The surface that the binder covers on its target, a type II toxin-antitoxin system toxin of the RelE/ParE family, is largely helical, with contributions from a strand and nearby loops. It offers aromatic and aliphatic side chains interspersed with lysines and acidic residues. The binder is a nanobody (VHH), and residues are numbered sequentially along each chain rather than by an antibody scheme.

Target sequence: MPTFKKEALRLSEWVVKEHPDFFKDLDKISTNNLGIFYKKKQKIKQNPLRFKHLSGGPNCYREAITDNIRLVYYVKSNVIWLLTIGRHNDAYKNYVKRLHSLREKLE

Starting nanobody: QLQLVESGGGLVQAGGSMRLSCAASGSIRIYYMGWHRQAPGKQRELVAAIVADLTVYDDSVKGRFTISRDNTKNTVYLQMNSLKVEDTAVYYCARFDDDDPDKVYWGQGTQVTVSS

Backbone model:
């Protein structure tokens, strides 16, 4: 049981990183919605795999910030990559391109 | 490179108040901003942090200290009330990321000395 406990502790440590263009998306978000984003970021760190899958690529997930604003992220190994945040349609268009460029860099 | 300049420190009697300011050379709106302190012989510790409309405080200063900011002036404040001798330290402003310790920018610090 010591080996399983050590492995479980190590696997529970999630690291958040951002696509370079993600900060430009955050600059467009209101202060109120920015606060909601930071609260949901903490929930995603606790369990990144429980949220809705997106069909545009493997291991892509979405989280609603508001009715109109979506956060899209990609999970690989122990890293959660924040791809885009923004209005519903813009977020879904942006994440495919950013996922492609990120995966080529990581490959 | 982002620069952070603290001001407002000095000598104050116990029970007194003081306000620290931290002027940033760039935007702070979307980032974690914080005040840390380092007393002689101790490690630097987080005192207060702010991101968006969210704040967090060390238990030792809750109810006495208030962090705030003015995004139009790129300035962060720490209002310190009911000061105690144990609050004596160099206070540092920081822009940081809660997930990446390599993305920390520190100010040069301002001394706060609380006398009994």
């Amino acid at each position: 049981m010591p080996t399983f406990k050590k492995e479980a502790l190590r696997l529970s440590e999630w690291v958040v990183k951002e696509h370079p263009d993600f900060f430009k998306d955050l600059d467009k978000i209101s202060t109120n919605n920015l606060g909601i984003f930071y609260k949901k970021k903490q929930k995603i760190k606790q369990n990144p795999l429980r949220f809705k899958h997106l069909s545009g690529g493997p291991n892509c997930y979405r989280e609603a910030i508001t009715d109109n604003i979506r956060l899209v992220y990609y999970v690989k190994s122990n890293v959660i990559w924040l791809l885009t945040i923004g209005r519903h349609n813009d977020a879904y268009k942006n994440y495919v391109k950013r996922l492609h460029s990120l995966r080529e860099k990581l490959e | 490179q982002l620069q952070l300049v603290e001001s407002g420190g000095g000598l104050v009697q116990a029970g007194g108040s003081m306000r620290l300011s931290c002027a940033a050379s760039g935007s702070i709106r979307i980032y974690y901003m914080g005040w840390h302190r380092q007393a002689p012989g101790k490690q630097r510790e987080l005192v207060a942090a702010i991101v968006a409309d969210l704040t967090v405080y060390d238990d030792s200063v809750k109810g006495r200290f208030t962090i705030s900011r003015d995004n139009t002036k790129n300035t962060v404040y720490l209002q310190m009330n009911s000061l105690k001798v144990e609050d004596t330290a160099v206070y540092y402003c920081a822009r940081f990321d809660d997930d990446d310790p390599d993305k920390v920018y520190w100010g040069q610090g301002t001394q706060v000395t609380v006398s009994s």

In the starting design, CDR1 and CDR2 lie against a patch formed by target F23, L26, L34 and Y38, while CDR3 forms salt bridges with target E18, K41 and K45. All structures and outcomes described here come from computation, not from experiment. Each variant is made from the current lead, initially the starting design, and is compared with it.

## R29K and I30L

This variant makes two conservative mutations in CDR1. Binder R29 hydrogen bonds to the backbone of target L26, D27 and I29, while binder I30 rests against target F23, L26 and L34 and makes a backbone hydrogen bond to Y38. The pair is predicted to impair binding severely. No reliable pose emerges, and the loss cannot be assigned to either mutation, although lysine has fewer hydrogen bond donors than arginine and leucine branches differently from isoleucine.

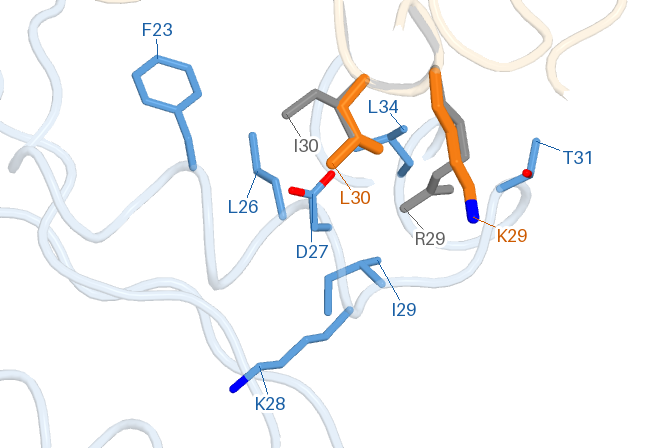
R29K and I30L laid onto the lead's pose near target F23, L26, D27 and L34, with old side chains in gray, new ones in orange and target residues in blue. Only one of the repeated predictions is pictured each time, with dashes for its possible hydrogen bonds; the discussion ignores those that don't recur across predictions.

## Y32V

Binder Y32, in CDR1, lies against target Y38 and here becomes valine. Predicted binding is greatly impaired, and the complex can no longer be modelled with confidence. Valine is hydrophobic but much shorter, so it probably cannot replace the contact between the two aromatic residues.

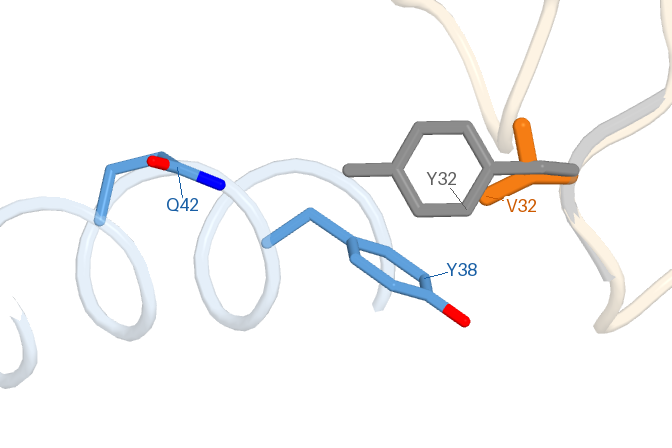
Y32V laid onto the lead's pose, with target Y38 and Q42.

## V51I

Target Y38 is also contacted from CDR2, by binder V51, which this variant lengthens to isoleucine. The mutation is predicted to impair binding sharply. With no dependable structure to inspect, one can only infer that the space beside Y38 may be too tight for an extra carbon.

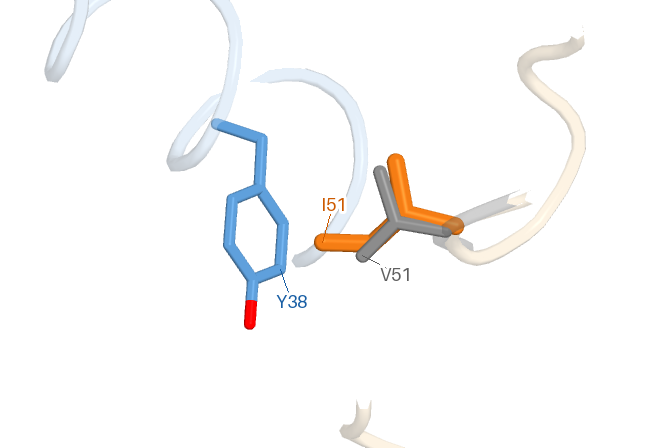
V51I superimposed on the lead's pose beside target Y38.

## Y31M

Methionine replaces binder Y31, a CDR1 residue that only grazes target F23 and Y38. The result is a large impairment of predicted binding, with no clear placement of the nanobody. Such light contacts do not explain the size of the effect; the ring may help to shape the loop between binder I30 and Y32.

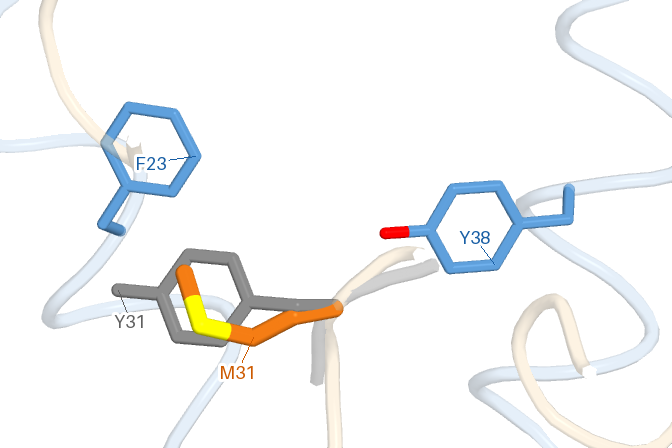
Y31M on the lead's pose, with target F23 and Y38.

## R29D

Aspartate takes the place of binder R29, the arginine that hydrogen bonds to the backbone of target L26, D27 and I29. Binding is predicted to be heavily impaired, and the pose becomes uncertain. A short, acidic side chain cannot donate hydrogen bonds to backbone carbonyls, which is the likely cause, and repulsion from target D27 could add to it.

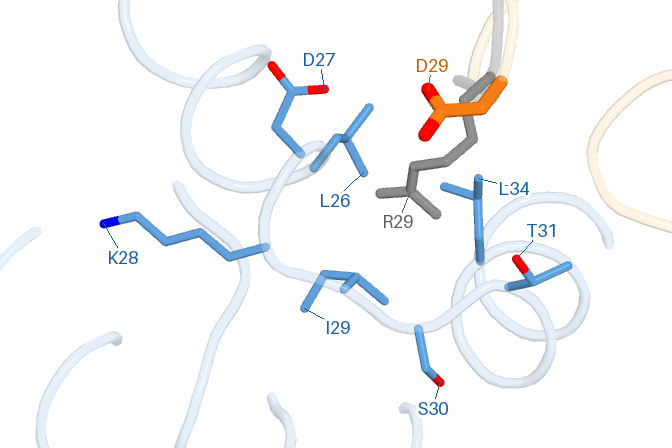
R29D laid onto the lead's pose near target L26, D27 and I29.

## R29Y and A52V

Here binder R29, with its bonds to the target backbone, becomes tyrosine, and binder A52, which touches target L34 from CDR2, becomes valine. Together they are predicted to impair binding greatly, leaving no trustworthy model of the complex. Tyrosine is unlikely to reproduce the bonding pattern of arginine, and valine might crowd L34, but their effects are not separated.

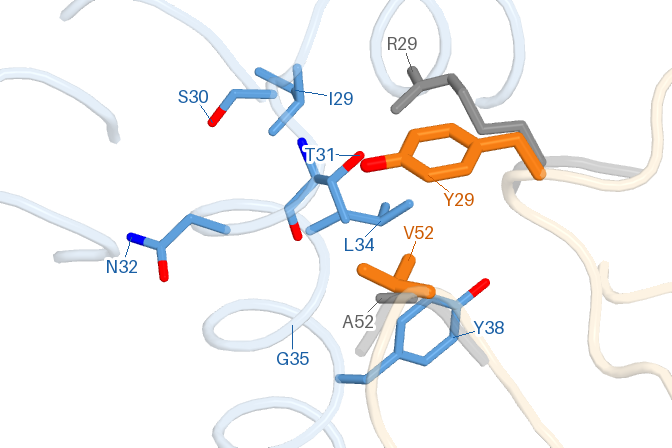
R29Y and A52V on the lead's pose, with target I29, T31, L34 and Y38 among the residues drawn.

## Y31K

Binder Y31, in marginal contact with target F23 and Y38, is changed to lysine. This mutation is predicted to impair binding by a wide margin, and it yields no settled pose. Since neutral methionine also fares badly, loss of the tyrosine is a more economical explanation than the added charge.

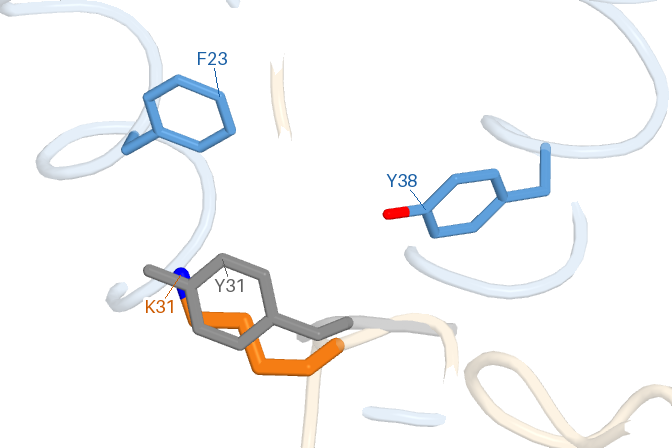
Y31K superimposed on the lead's pose near target F23 and Y38.

## R29M and D53Q

Methionine replaces the backbone-bonding R29 of the binder, and glutamine replaces D53, a CDR2 residue that brushes target T31, N32 and G35. A severe impairment of binding is predicted. The new contacts cannot be read with confidence. Methionine keeps much of the length of arginine without its polar head, which could account for the result, though a contribution from D53Q remains possible.

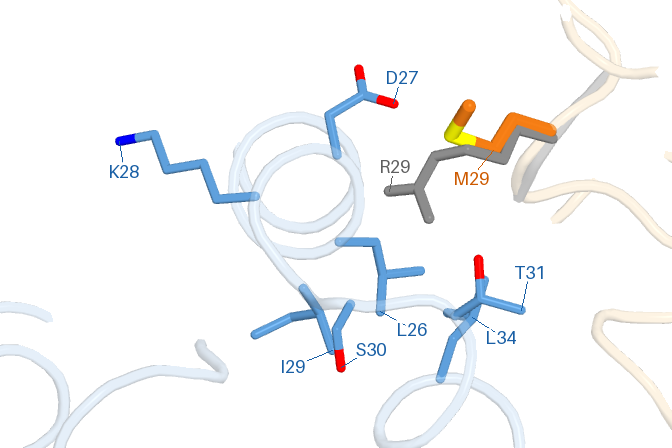
R29M laid onto the lead's pose beside target L26, D27 and I29.

## I30Y and A52G

This variant enlarges binder I30, which sits against target F23, L26 and L34, to tyrosine, and reduces binder A52, also touching L34, to glycine. The combination is predicted to impair binding strongly and gives no reliable structure. Tyrosine may be too bulky for the patch, while glycine removes a methyl group and may loosen CDR2; either or both could be responsible.

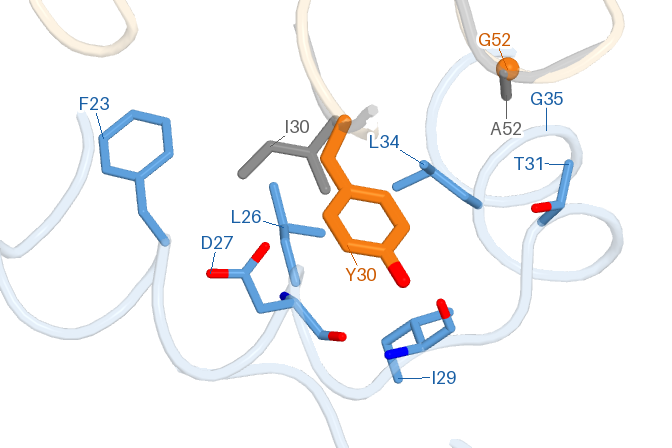
I30Y and A52G on the lead's pose, with target F23, L26, L34 and G35.

## V51Y

An aromatic ring is introduced at binder V51, next to target Y38. Modelled binding is drastically impaired, and the nanobody has no well-defined position. Tyrosines can stack where space allows, but this result, like that of V51I, suggests there is little room here.

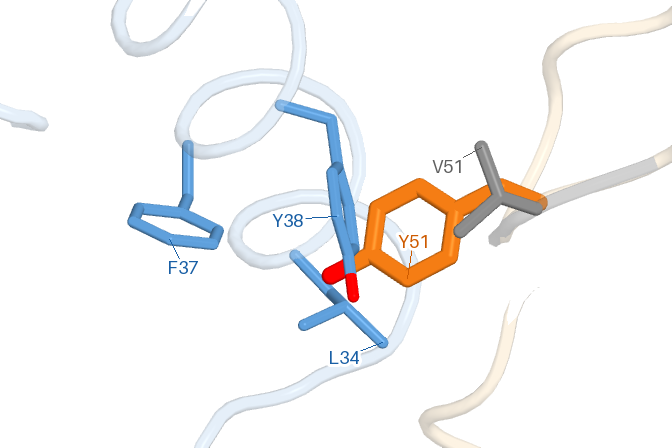
V51Y laid onto the lead's pose near target L34, F37 and Y38.

## R29G and Y32V

Two CDR1 side chains are cut back: R29, which bonds to the target backbone, and Y32, which meets target Y38. The variant is predicted to impair binding severely, with no credible pose. Y32V alone already causes a large loss, so this result says little about glycine at position 29.

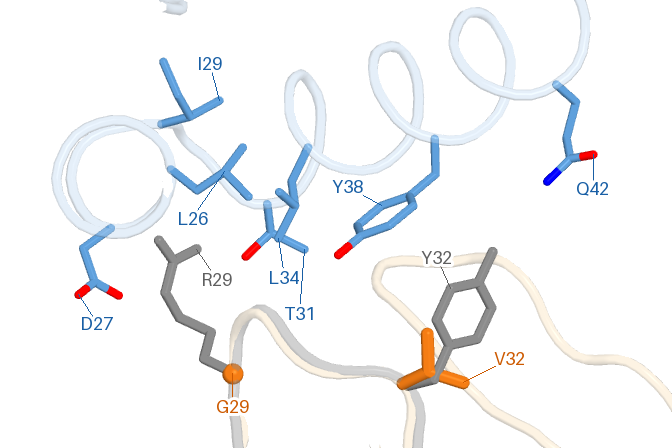
R29G and Y32V on the lead's pose, with target L26, D27, I29 and Y38.

## V51L

Leucine is substituted for binder V51 at its contact with target Y38. Relative to the current lead, binding is predicted to be greatly impaired, and no firm model of the interface results. Isoleucine, tyrosine and leucine differ in shape but are all larger than valine, so a size limit is the simplest inference.

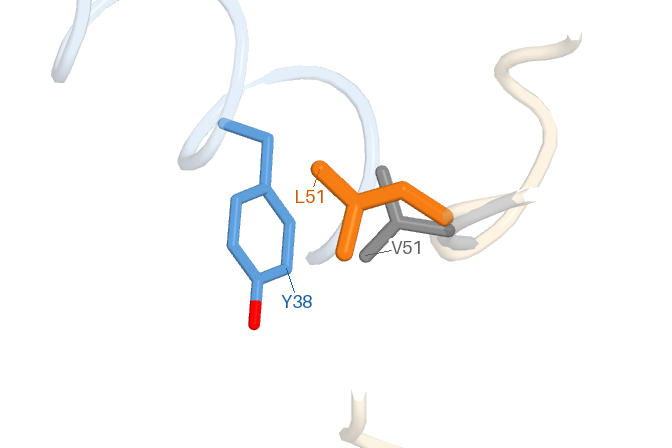
V51L superimposed on the lead's pose next to target Y38.

## A49Y

Binder A49, in CDR2, has no consistent contact with the target and is mutated to tyrosine. The mutation is predicted to improve binding, and the variant becomes the current lead, carrying Y49 forward.

The tyrosine makes no consistent target contact in this model either. Elsewhere, binder R29 gains a salt bridge with target D27, while binder D98 loses its hydrogen bond to target Q42 and binder D99 its salt bridge with target K41. These mixed changes do not clearly explain the gain. The larger side chain may act indirectly, by supporting neighbouring loops or adjusting how the nanobody sits.

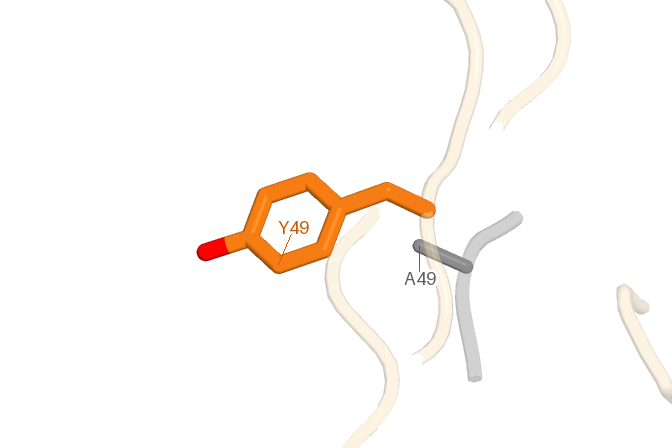
A49Y in close-up, with no target residue near enough to be drawn.

## V56D and D98P

Aspartate replaces binder V56, a CDR2 residue with no stable target contact, and proline replaces binder D98, which lies against target K41 from CDR3 and forms a salt bridge with it. Predicted binding improves, and both mutations pass into the current lead.

D56 now touches target F4, and P98 lies against target M1 and P2, so both engage the target's N-terminal segment. Binder D99 recovers its salt bridge with target K41 and binder L54 gains contact with target G35, although the bridge from binder R29 to target D27 is lost. Proline may stiffen CDR3 while offering a nonpolar surface to M1 and P2, with D99 making up for the lost charge pair. Neither mutation is tested alone, so the credit belongs to the pair.

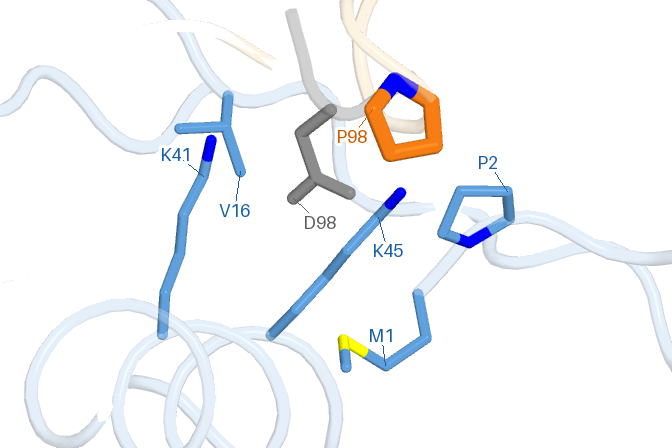
D98P in close-up, with target M1, P2, V16, K41 and K45.

## R29I

In the current lead, binder R29 still hydrogen bonds to the backbone of target L26, D27 and I29. Changing it to isoleucine is predicted to impair binding sharply, and no convincing pose remains. Hydrophobic isoleucine and acidic aspartate share an inability to donate side-chain hydrogen bonds and lack the reach of arginine, which probably explains why each is so costly.

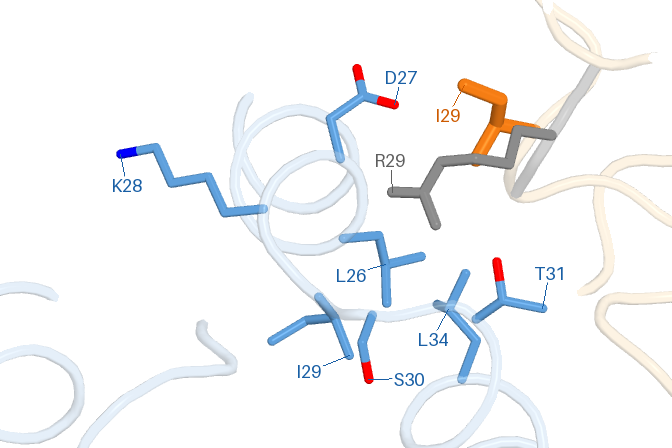
R29I laid onto the lead's pose near target L26, D27, I29 and L34.

## P98K

Binder P98, in contact with target M1 and P2, is replaced by lysine. A large impairment of binding is predicted, so proline is retained. The variant cannot be placed reliably on the target. Lysine frees the backbone and brings positive charge into a loop that pairs with target K41 and K45, and either change may be unfavorable. The defined pose of earlier designs with aspartate here suggests that flexibility is not the whole explanation.

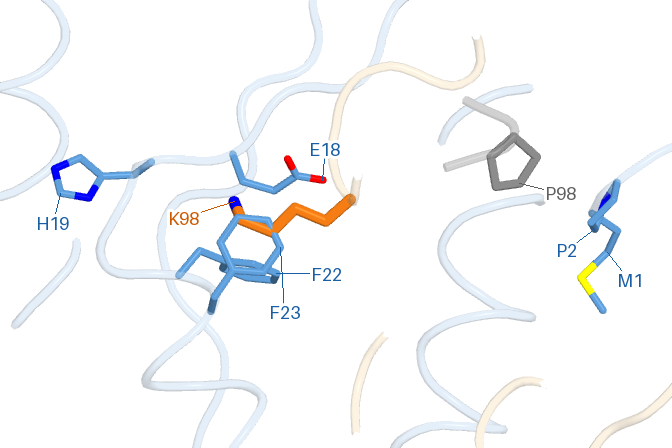
P98K on the lead's pose, with target M1, P2, E18 and F23.

## D97E

Binder D97, in CDR3, forms a salt bridge with target K41 in the current lead and also lies near the like charge of target E18. Extending it to glutamate is predicted to improve binding, and the mutation is kept.

E97 retains the salt bridge and remains close to E18, but it now also rests against target F23. The extra methylene probably supplies this contact while leaving the carboxylate within reach of K41. Other contacts shift as well. Binder R29 gains a salt bridge with target D27 and contact with L34 but loses its hydrogen bond to the L26 backbone. Binder L54 exchanges target G35 for Y38, and binder D99 gives up its bridge to target K41. The gain may therefore be spread across the interface.

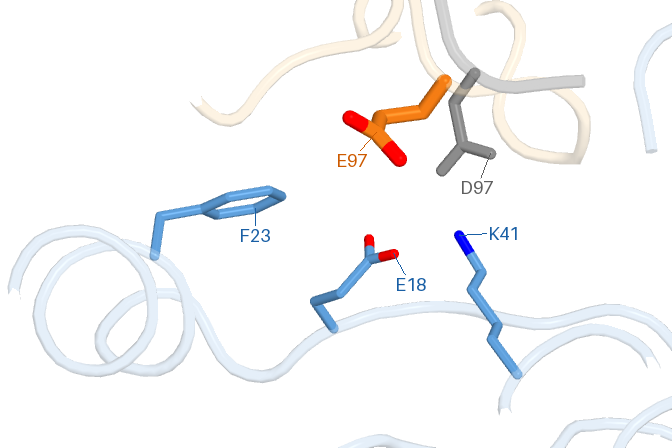
D97E in close-up, with target E18, F23 and K41.

## The resulting design

The best design overall carries A49Y, V56D, D97E and D98P. Together these mutations are predicted to improve binding greatly over the start, and the interface is modelled with confidence.

Final nanobody: QLQLVESGGGLVQAGGSMRLSCAASGSIRIYYMGWHRQAPGKQRELVAYIVADLTDYDDSVKGRFTISRDNTKNTVYLQMNSLKVEDTAVYYCARFEPDDPDKVYWGQGTQVTVSS

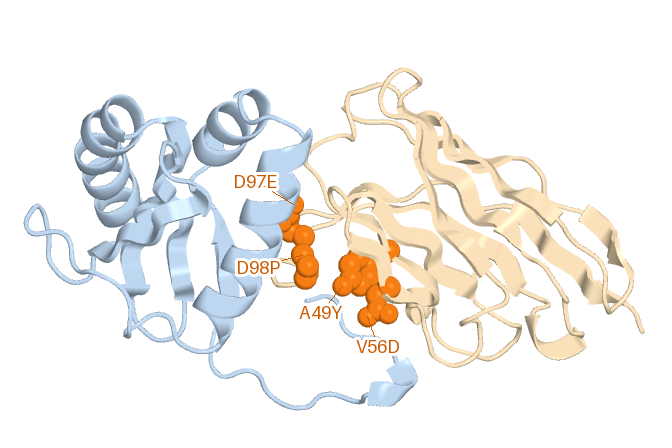
The whole final complex, with the target in pale blue, the binder in pale orange and the side chains that differ from the start as orange spheres.

In this model the nanobody covers the target's N-terminal segment as well as its helical patch. Binder Y49, which had no steady partner when introduced, lies against target P2 and F4. Binder L46, D56 and D58 also meet F4, binder Y32, F96 and P98 meet P2, and framework residue E45 touches target K5.

On the helical patch, the predictions favor keeping the starting residues. Arginine at binder position 29 supplies a long hydrogen bond donor for the target backbone and a positive partner for target D27. Tyrosines at 31 and 32 meet target F23 and Y38 respectively, and a compact valine at 51 fits beside Y38. Isoleucine at 30 and alanine at 52 complete the hydrophobic contact around target L34, although they are varied only alongside other mutations.

Beyond that patch, the predictions favor tyrosine at binder position 49, and aspartate at 56 together with proline at 98, facing the target's N-terminal segment. In CDR3 they favor complementary charges, with binder E97 paired to target K41, D99 to target K45 and K103 to target E18. They weigh against replacing binder R29, removing the rings at 31 or 32, enlarging V51 or placing lysine at 98.